Side chains at the interface of a nanobody and ThiS

The starting design was a 126-residue nanobody set against ThiS, a thiamine biosynthesis protein from Acinetobacter. All structures and binding effects described here were computed, not measured. Residues are numbered sequentially along each chain, without an antibody numbering scheme.

Target sequence: MSEINIQIEAYGGVTRFLPAETIHLKVENPIQVEQVLNQLIKKHPQAEQAVSLCACAIGENIISRQNTIDLDCTLVLLSPVAGG

Starting design: QVQLVESGGGLVQAGGSLRLSCAASGLTGTLEIMAWFRRAPGKEREFVAIISVSRGRKYYADSVKGRFTISRDHAKNTVSLQMNSLRPEDTAVYYCAAEVVERGSSTGRLEYIDYWGQGTRVTVSA

A model of the two together, with the target as the first chain:
């Protein structure tokens, strides 16, 4: 069973609910972004609402939570305004 | 009071270019994130481009990647969106949004406050 490492970077208001140090998650390969976020929320339940509102990005691309990750990467959480 | 004012919208032929600007005024804190959204008639608002102001990192929707560039202009409180190779599908009202970090006057804690502009219309003719 293969695993991958996902680094979480967070910007904006979501950072209030996450630790200051870099977060690394070992997850199954492959995995949907949504399931990575579920694991993050399990570790940090106070972040659930803020994480649910974030835009997600890998590299320079905004991605959907239905996207599949199959390589080590950095998953970026951006806490810009949700639809208004 | 913080205000975001978009400018630069208009009518342009397909293949043309426009540059949108978003000027922030009345800031009592630090810009953390600036984003461009758009809403086409009958559709929900979608992300177009995001910049992390503190890190200078930029993120784009697939539909605009390679054609649009988000950047901070010479003035530190202005963010722009250069839109090249425009298509009729890019027709929408474009909104600027920002998340500002302010220290709460009653709590002393950092607060993340979201602001929206009123939008600027972009029409791309065939």
């Amino acid at each position: 069973m293969s695993e991958i490492n996902i680094q979480i970077e967070a910007y904006g208001g979501v950072t209030r609910f996450l630790p200051a140090e870099t977060i690394h998650l070992k997850v199954e390969n492959p995995i949907q972004v949504e399931q990575v976020l579920n694991q993050l929320i399990k570790k940090h339940p106070q972040a659930e609402q803020a994480v649910s509102l974030c835009a997600c990005a890998i590299g320079e691309n905004i991605i959907s939570r239905q996207n599949t990750i199959d390589l080590d990467c950095t998953l970026v959480l951006l806490s810009p305004v949700a639809g208004g | 009071q913080v205000q975001l004012v978009e400018s630069g919208g208009g009518l342009v032929q397909a293949g043309g270019s426009l540059r949108l600007s978003c000027a922030a005024s009345g800031l009592t804190g630090t810009l953390e994130i600036m984003a461009w959204f758009r809403r086409a008639p009958g559709k929900e608002r979608e992300f177009v481009a995001i910049i992390s102001v503190s890190r200078g990192r930029k993120y784009y929707a697939d539909s605009v990647k390679g054609r649009f560039t988000i950047s901070r202009d010479h003035a530190k409180n202005t963010v722009s969106l250069q839109m090249n190779s425009l298509r009729p599908e890019d027709t929408a009202v474009y909104y600027c949004a920002a998340e500002v970090v302010e220290r709460g006057s009653s709590t002393g804690r950092l607060e993340y406050i979201d602001y929206w502009g009123q939008g600027t219309r972009v029409t791309v003719s065939a």

The binder's CDR2 lay across the target's strands: I50 and Y59 met target L78, and R57 formed a salt bridge with target E9. Framework Y60 paired its backbone with those of target E60 and I62. I33 of CDR1 sat between target Y11 and L78 to P80, while framework F37 and W116 touched target V81. In CDR3, E99 and Y112 reached the helix around target G13. Each trial edited the best design so far, called the template.

In trial 1, E99T probably made no difference to binding. The glutamate had hydrogen-bonded to the backbone of target G13, whereas threonine only grazed target S79 and V81. That bond was apparently dispensable in this setting. The template kept E99.

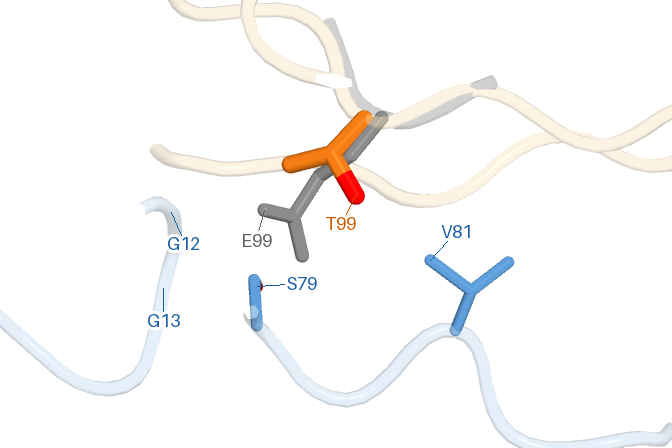
E99T near target G12, G13, S79 and V81, with the old side chain in gray, the new one in orange and target residues in blue. Throughout, dashed lines are the polar contacts of just the one model drawn; the description keeps to bonds found in a majority of the models.

In trial 2, I33Y was assessed, and the binder was predicted to fall far short of the template. Isoleucine had fitted against target Y11, L78, S79 and P80; with tyrosine, the binder could not be placed reliably. The ring may be too large for that space.

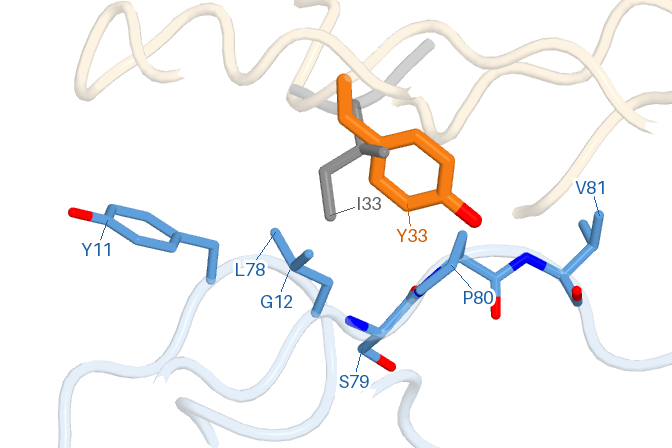
I33Y laid onto the earlier design's pose, with target Y11 and L78 to V81.

In trial 3, the computed effect of A98S, E99R and D114G on binding was strongly detrimental. In the template's CDR3, A98 had brushed target V81, D114 had rested against it, and E99 had bonded to target G13. The variant had no dependable pose, and no single edit could be blamed.

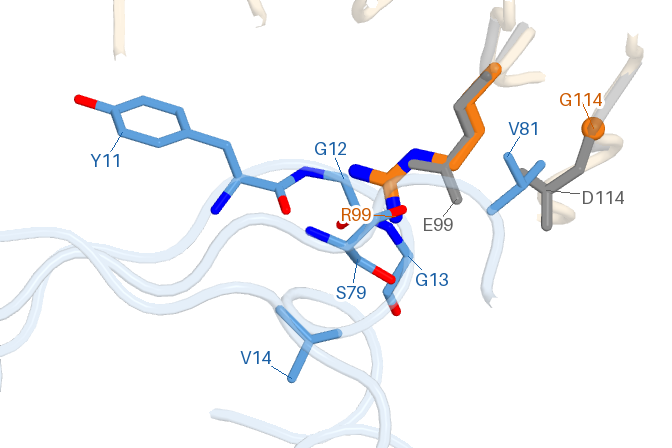
E99R and D114G laid onto the earlier design's pose, near target G13, S79 and V81.

In trial 4, with E99G present, the binder's hold was expected to loosen greatly. Glycine removed the side chain that had reached target G13, and no clear binding arrangement emerged. Since threonine had lost the same bond harmlessly, added flexibility in CDR3 is a more plausible cause.

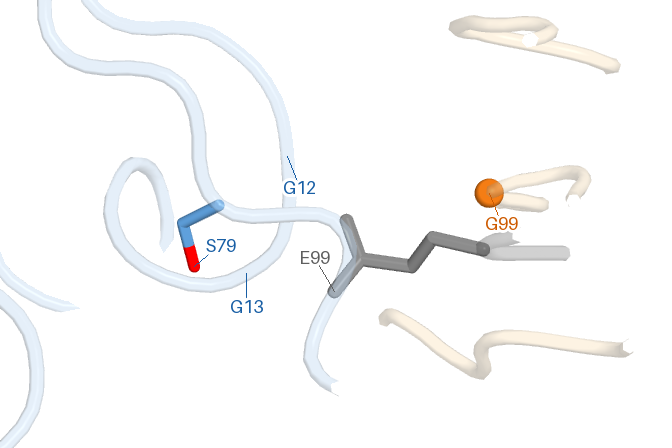
E99G beside target G12, G13 and S79.

In trial 5, the R57K variant was predicted to bind better. Arginine had formed a salt bridge from CDR2 to target E9, while lysine kept the positive charge but found no lasting partner. The contacts did not explain the gain. R57K entered the template.

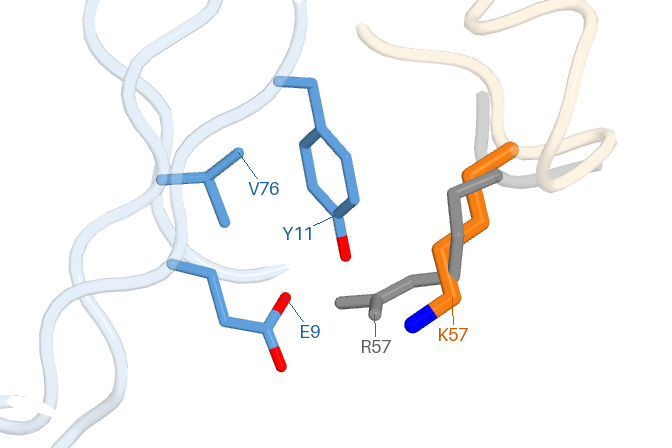
R57K beside target E9, Y11 and V76.

In trial 6, modelled binding after I33L, S52T and E99T was worse than the template's. L33 kept target Y11 but lost L78 and S79, and T52 in CDR2 gained contact with that same Y11. T99 gave up target G12 and G13 for a faint touch on P80 and V81. New polar contacts elsewhere, including a salt bridge from binder R55 to target E9, apparently did not compensate.

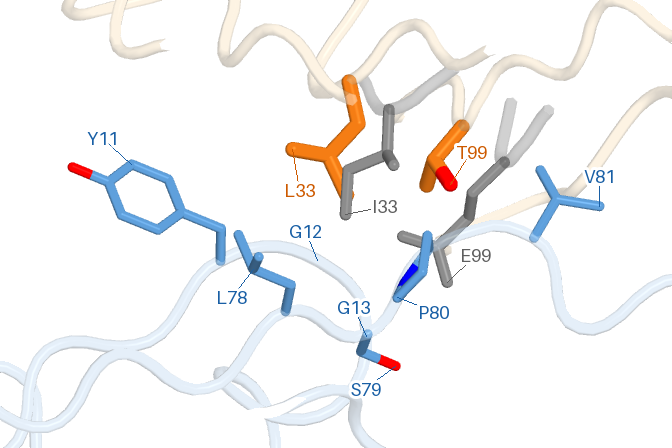
I33L and E99T among target Y11, G13 and L78 to V81.

In trial 7, E99I probably impaired binding severely. Isoleucine left target G12 and G13 and lay against S79, P80 and V81 instead. A branched hydrocarbon cannot accept a hydrogen bond, and it may have crowded a loop that the smaller threonine had only grazed.

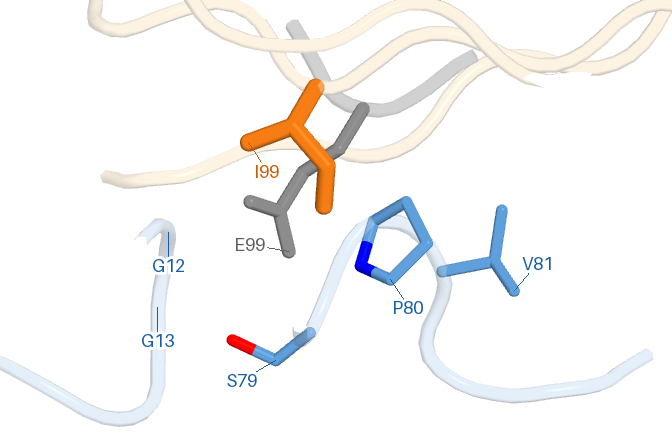
E99I with target G12, G13 and S79 to V81.

In trial 8, I50Y, E99Y and Y112E were assessed, and the modelled binder greatly underperformed the template. I50 had covered target I62 and L78, E99 had met target G12 and G13, and Y112 had lain along those glycines and target R16. With both patches altered, no reliable pose remained to show which change mattered.

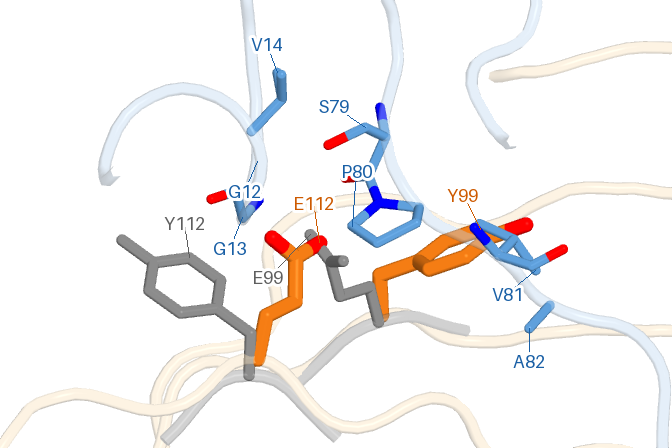
Y112E and E99Y laid onto the earlier design's pose, near target G12, G13 and S79 to A82.

In trial 9, the predicted effect of I50A, E99V and D114N was also very unfavorable. Alanine shortened the side chain that had covered target I62 and L78, and valine removed the carboxylate facing target G13. Asparagine replaced an aspartate that had touched target V81 and bonded to the backbone of A82. The binder's position became uncertain, and the three effects could not be separated.

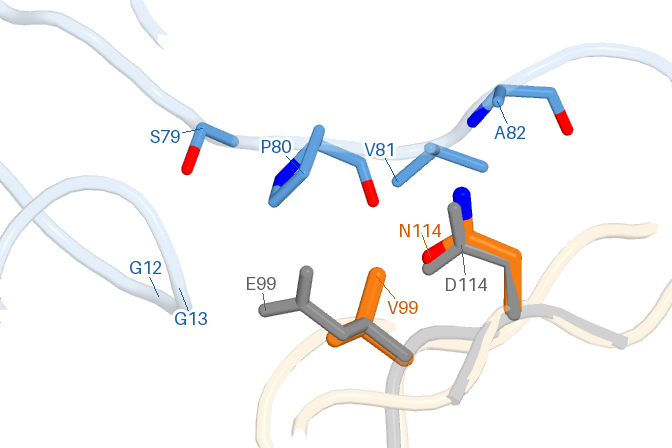
D114N and E99V laid onto the earlier design's pose, near target G13, V81 and A82.

In trial 10, with Y59W present, the binder's hold was expected to tighten. Tryptophan kept contact with target A57, E60, V76 and L78, exchanged I62 for Y11, and hydrogen-bonded to the backbone of target G59. Binder S52 and K57 also met target Y11, and K57 formed a salt bridge with target E9, although binder I33 lost target L78. The broader ring may have spanned the strands more fully. Y59W was carried forward.

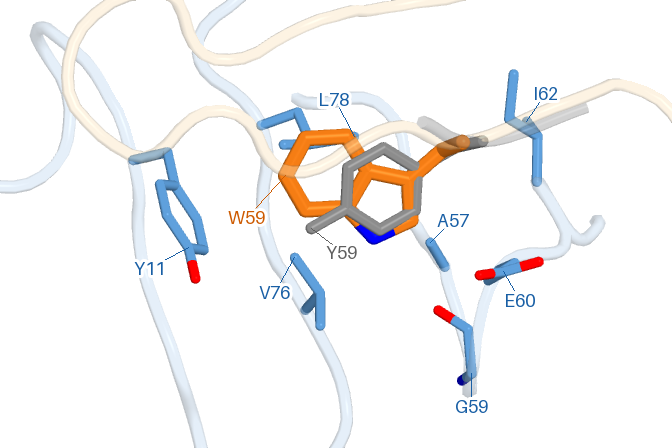
Y59W among target Y11, A57, G59, E60, V76 and L78.

In trial 11, the S52V variant was predicted to bind worse. Serine and valine both rested on target Y11, and binder K65 gained a salt bridge with target E60, so the contacts offered no reason for the decline. The template kept S52.

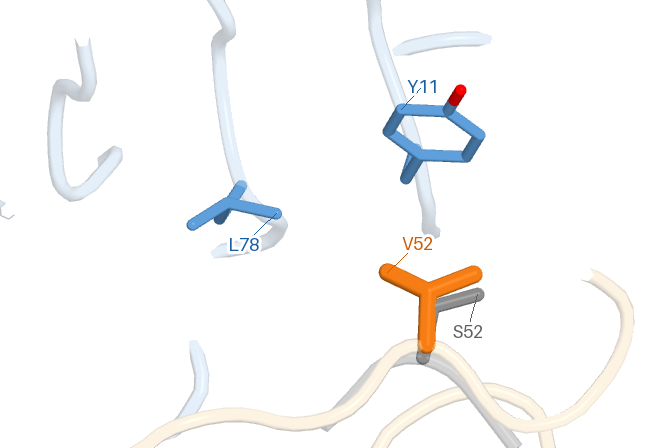
S52V beside target Y11 and L78.

In trial 12, computed binding after S52V, W59Y and D114V was better than the template's. V52 stayed on target Y11, the restored Y59 gave up target Y11 and G59, and binder position 114 shifted from target V81 to P80. Valine may suit that nonpolar stretch better than a charged aspartate, but D114V was never tried alone, and V52 might also fit better alongside the smaller Y59. All three edits entered the template.

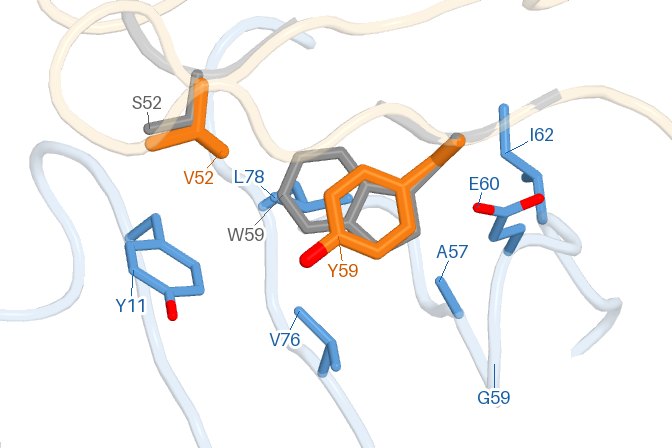
W59Y and S52V with target Y11, A57, G59, E60, V76 and L78.

In trial 13, E99D probably impaired binding. Aspartate still touched target G12 and bonded to G13. Elsewhere, binder F47 lost target I62, while binder Y112 and W116 gained target T15 and V81, respectively. Making the same bond with a shorter side chain may have shifted the binder unfavorably.

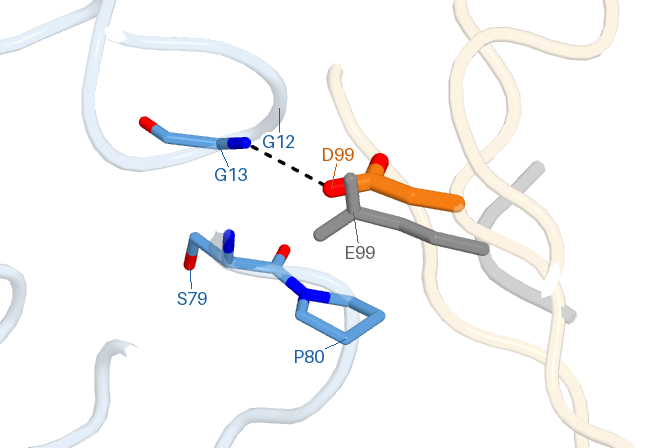
E99D beside target G12, G13, S79 and P80.

In trial 14, V52L, E99S and V114I were assessed, and the binder was predicted to perform far below the template. The larger L52 and I114 added target L78 and V81, respectively, but S99 left target G12 and G13 and scarcely reached S79 and P80. Binder K57 lost its bonds to target E9 and Y11, and binder Y59 lost target V76. Extra packing at the edited sites thus came with losses elsewhere.

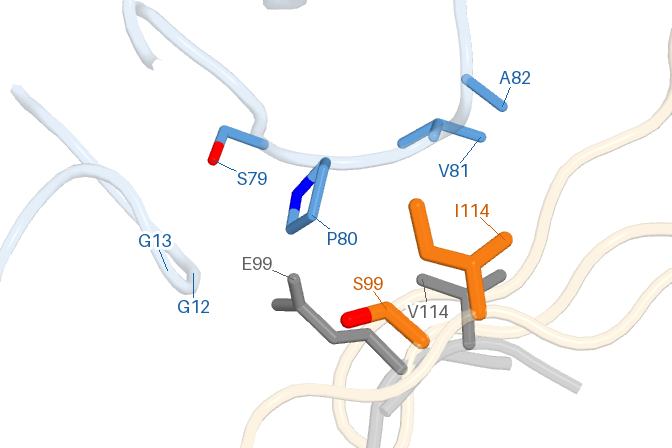
E99S and V114I near target G12, G13 and S79 to A82.

In trial 15, the modelled effect of R55L on binding was neutral. Both side chains lay against target Y11 from CDR2, suggesting that this contact needed a hydrocarbon surface more than a charge. The salt bridge from binder K57 to target E9 disappeared without evident cost. The template kept R55.

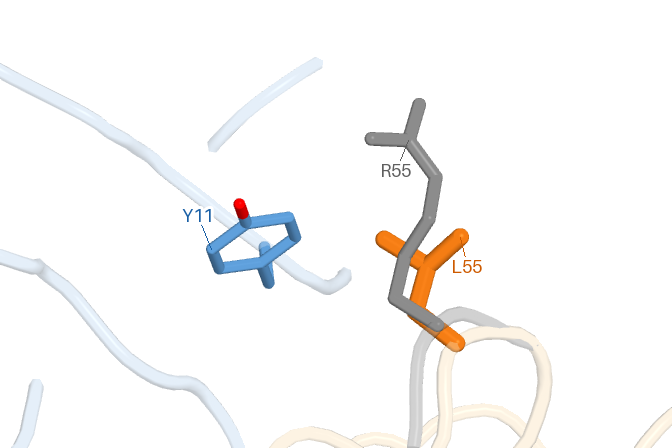
R55L beside target Y11.

In trial 16, with I33W present, the binder's hold was expected to weaken sharply. Isoleucine had sat against target Y11 and S79, whereas tryptophan left no trustworthy pose. As with tyrosine, excess bulk is the likely reason.

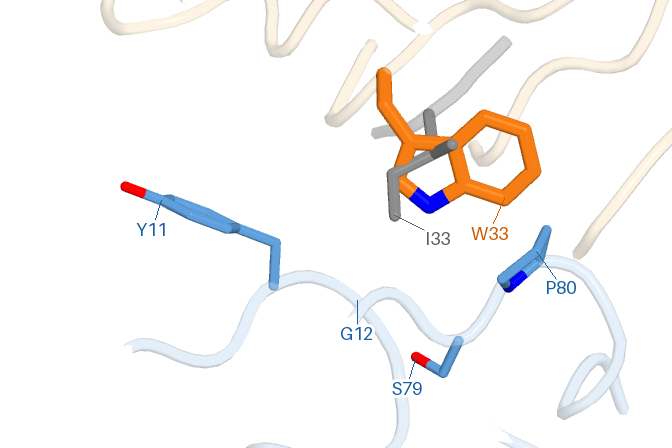
I33W among target Y11, G12, S79 and P80.

The best design overall was that of trial 12. It differed from the start by S52V, R57K and D114V, had a confidently modelled interface, and was predicted to bind far better.

Final design: QVQLVESGGGLVQAGGSLRLSCAASGLTGTLEIMAWFRRAPGKEREFVAIIVVSRGKKYYADSVKGRFTISRDHAKNTVSLQMNSLRPEDTAVYYCAAEVVERGSSTGRLEYIVYWGQGTRVTVSA

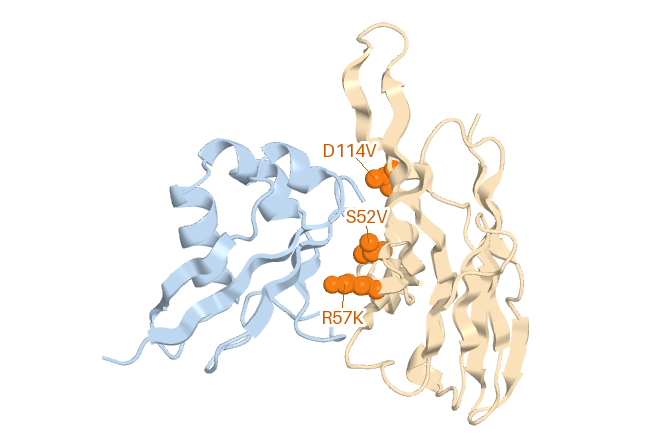
The whole final complex, with the target in pale blue, the binder in pale orange and the side chains changed from the start as orange spheres.

Against ThiS, the predictions favored closely fitted nonpolar cover over the strands: binder I33, V52 and R55 around target Y11, I50 on target I62 and L78, and an aromatic ring at 59 over target A57, V76 and L78. Tryptophan did better than tyrosine at 59 alongside S52, but the best design paired tyrosine with V52. Lysine was preferred to arginine at 57, even without a salt bridge. The unedited framework supplied backbone pairing through Y60 and aromatic contact with target V81 through F37 and F47.

In CDR3, the favored combination placed E99 at the backbone of target G13, Y112 along the helix and V114 on target P80. Only threonine matched glutamate at 99, and only in the starting design. The predictions argued against glycine, isoleucine or aspartate at that position, and against large aromatic rings at 33.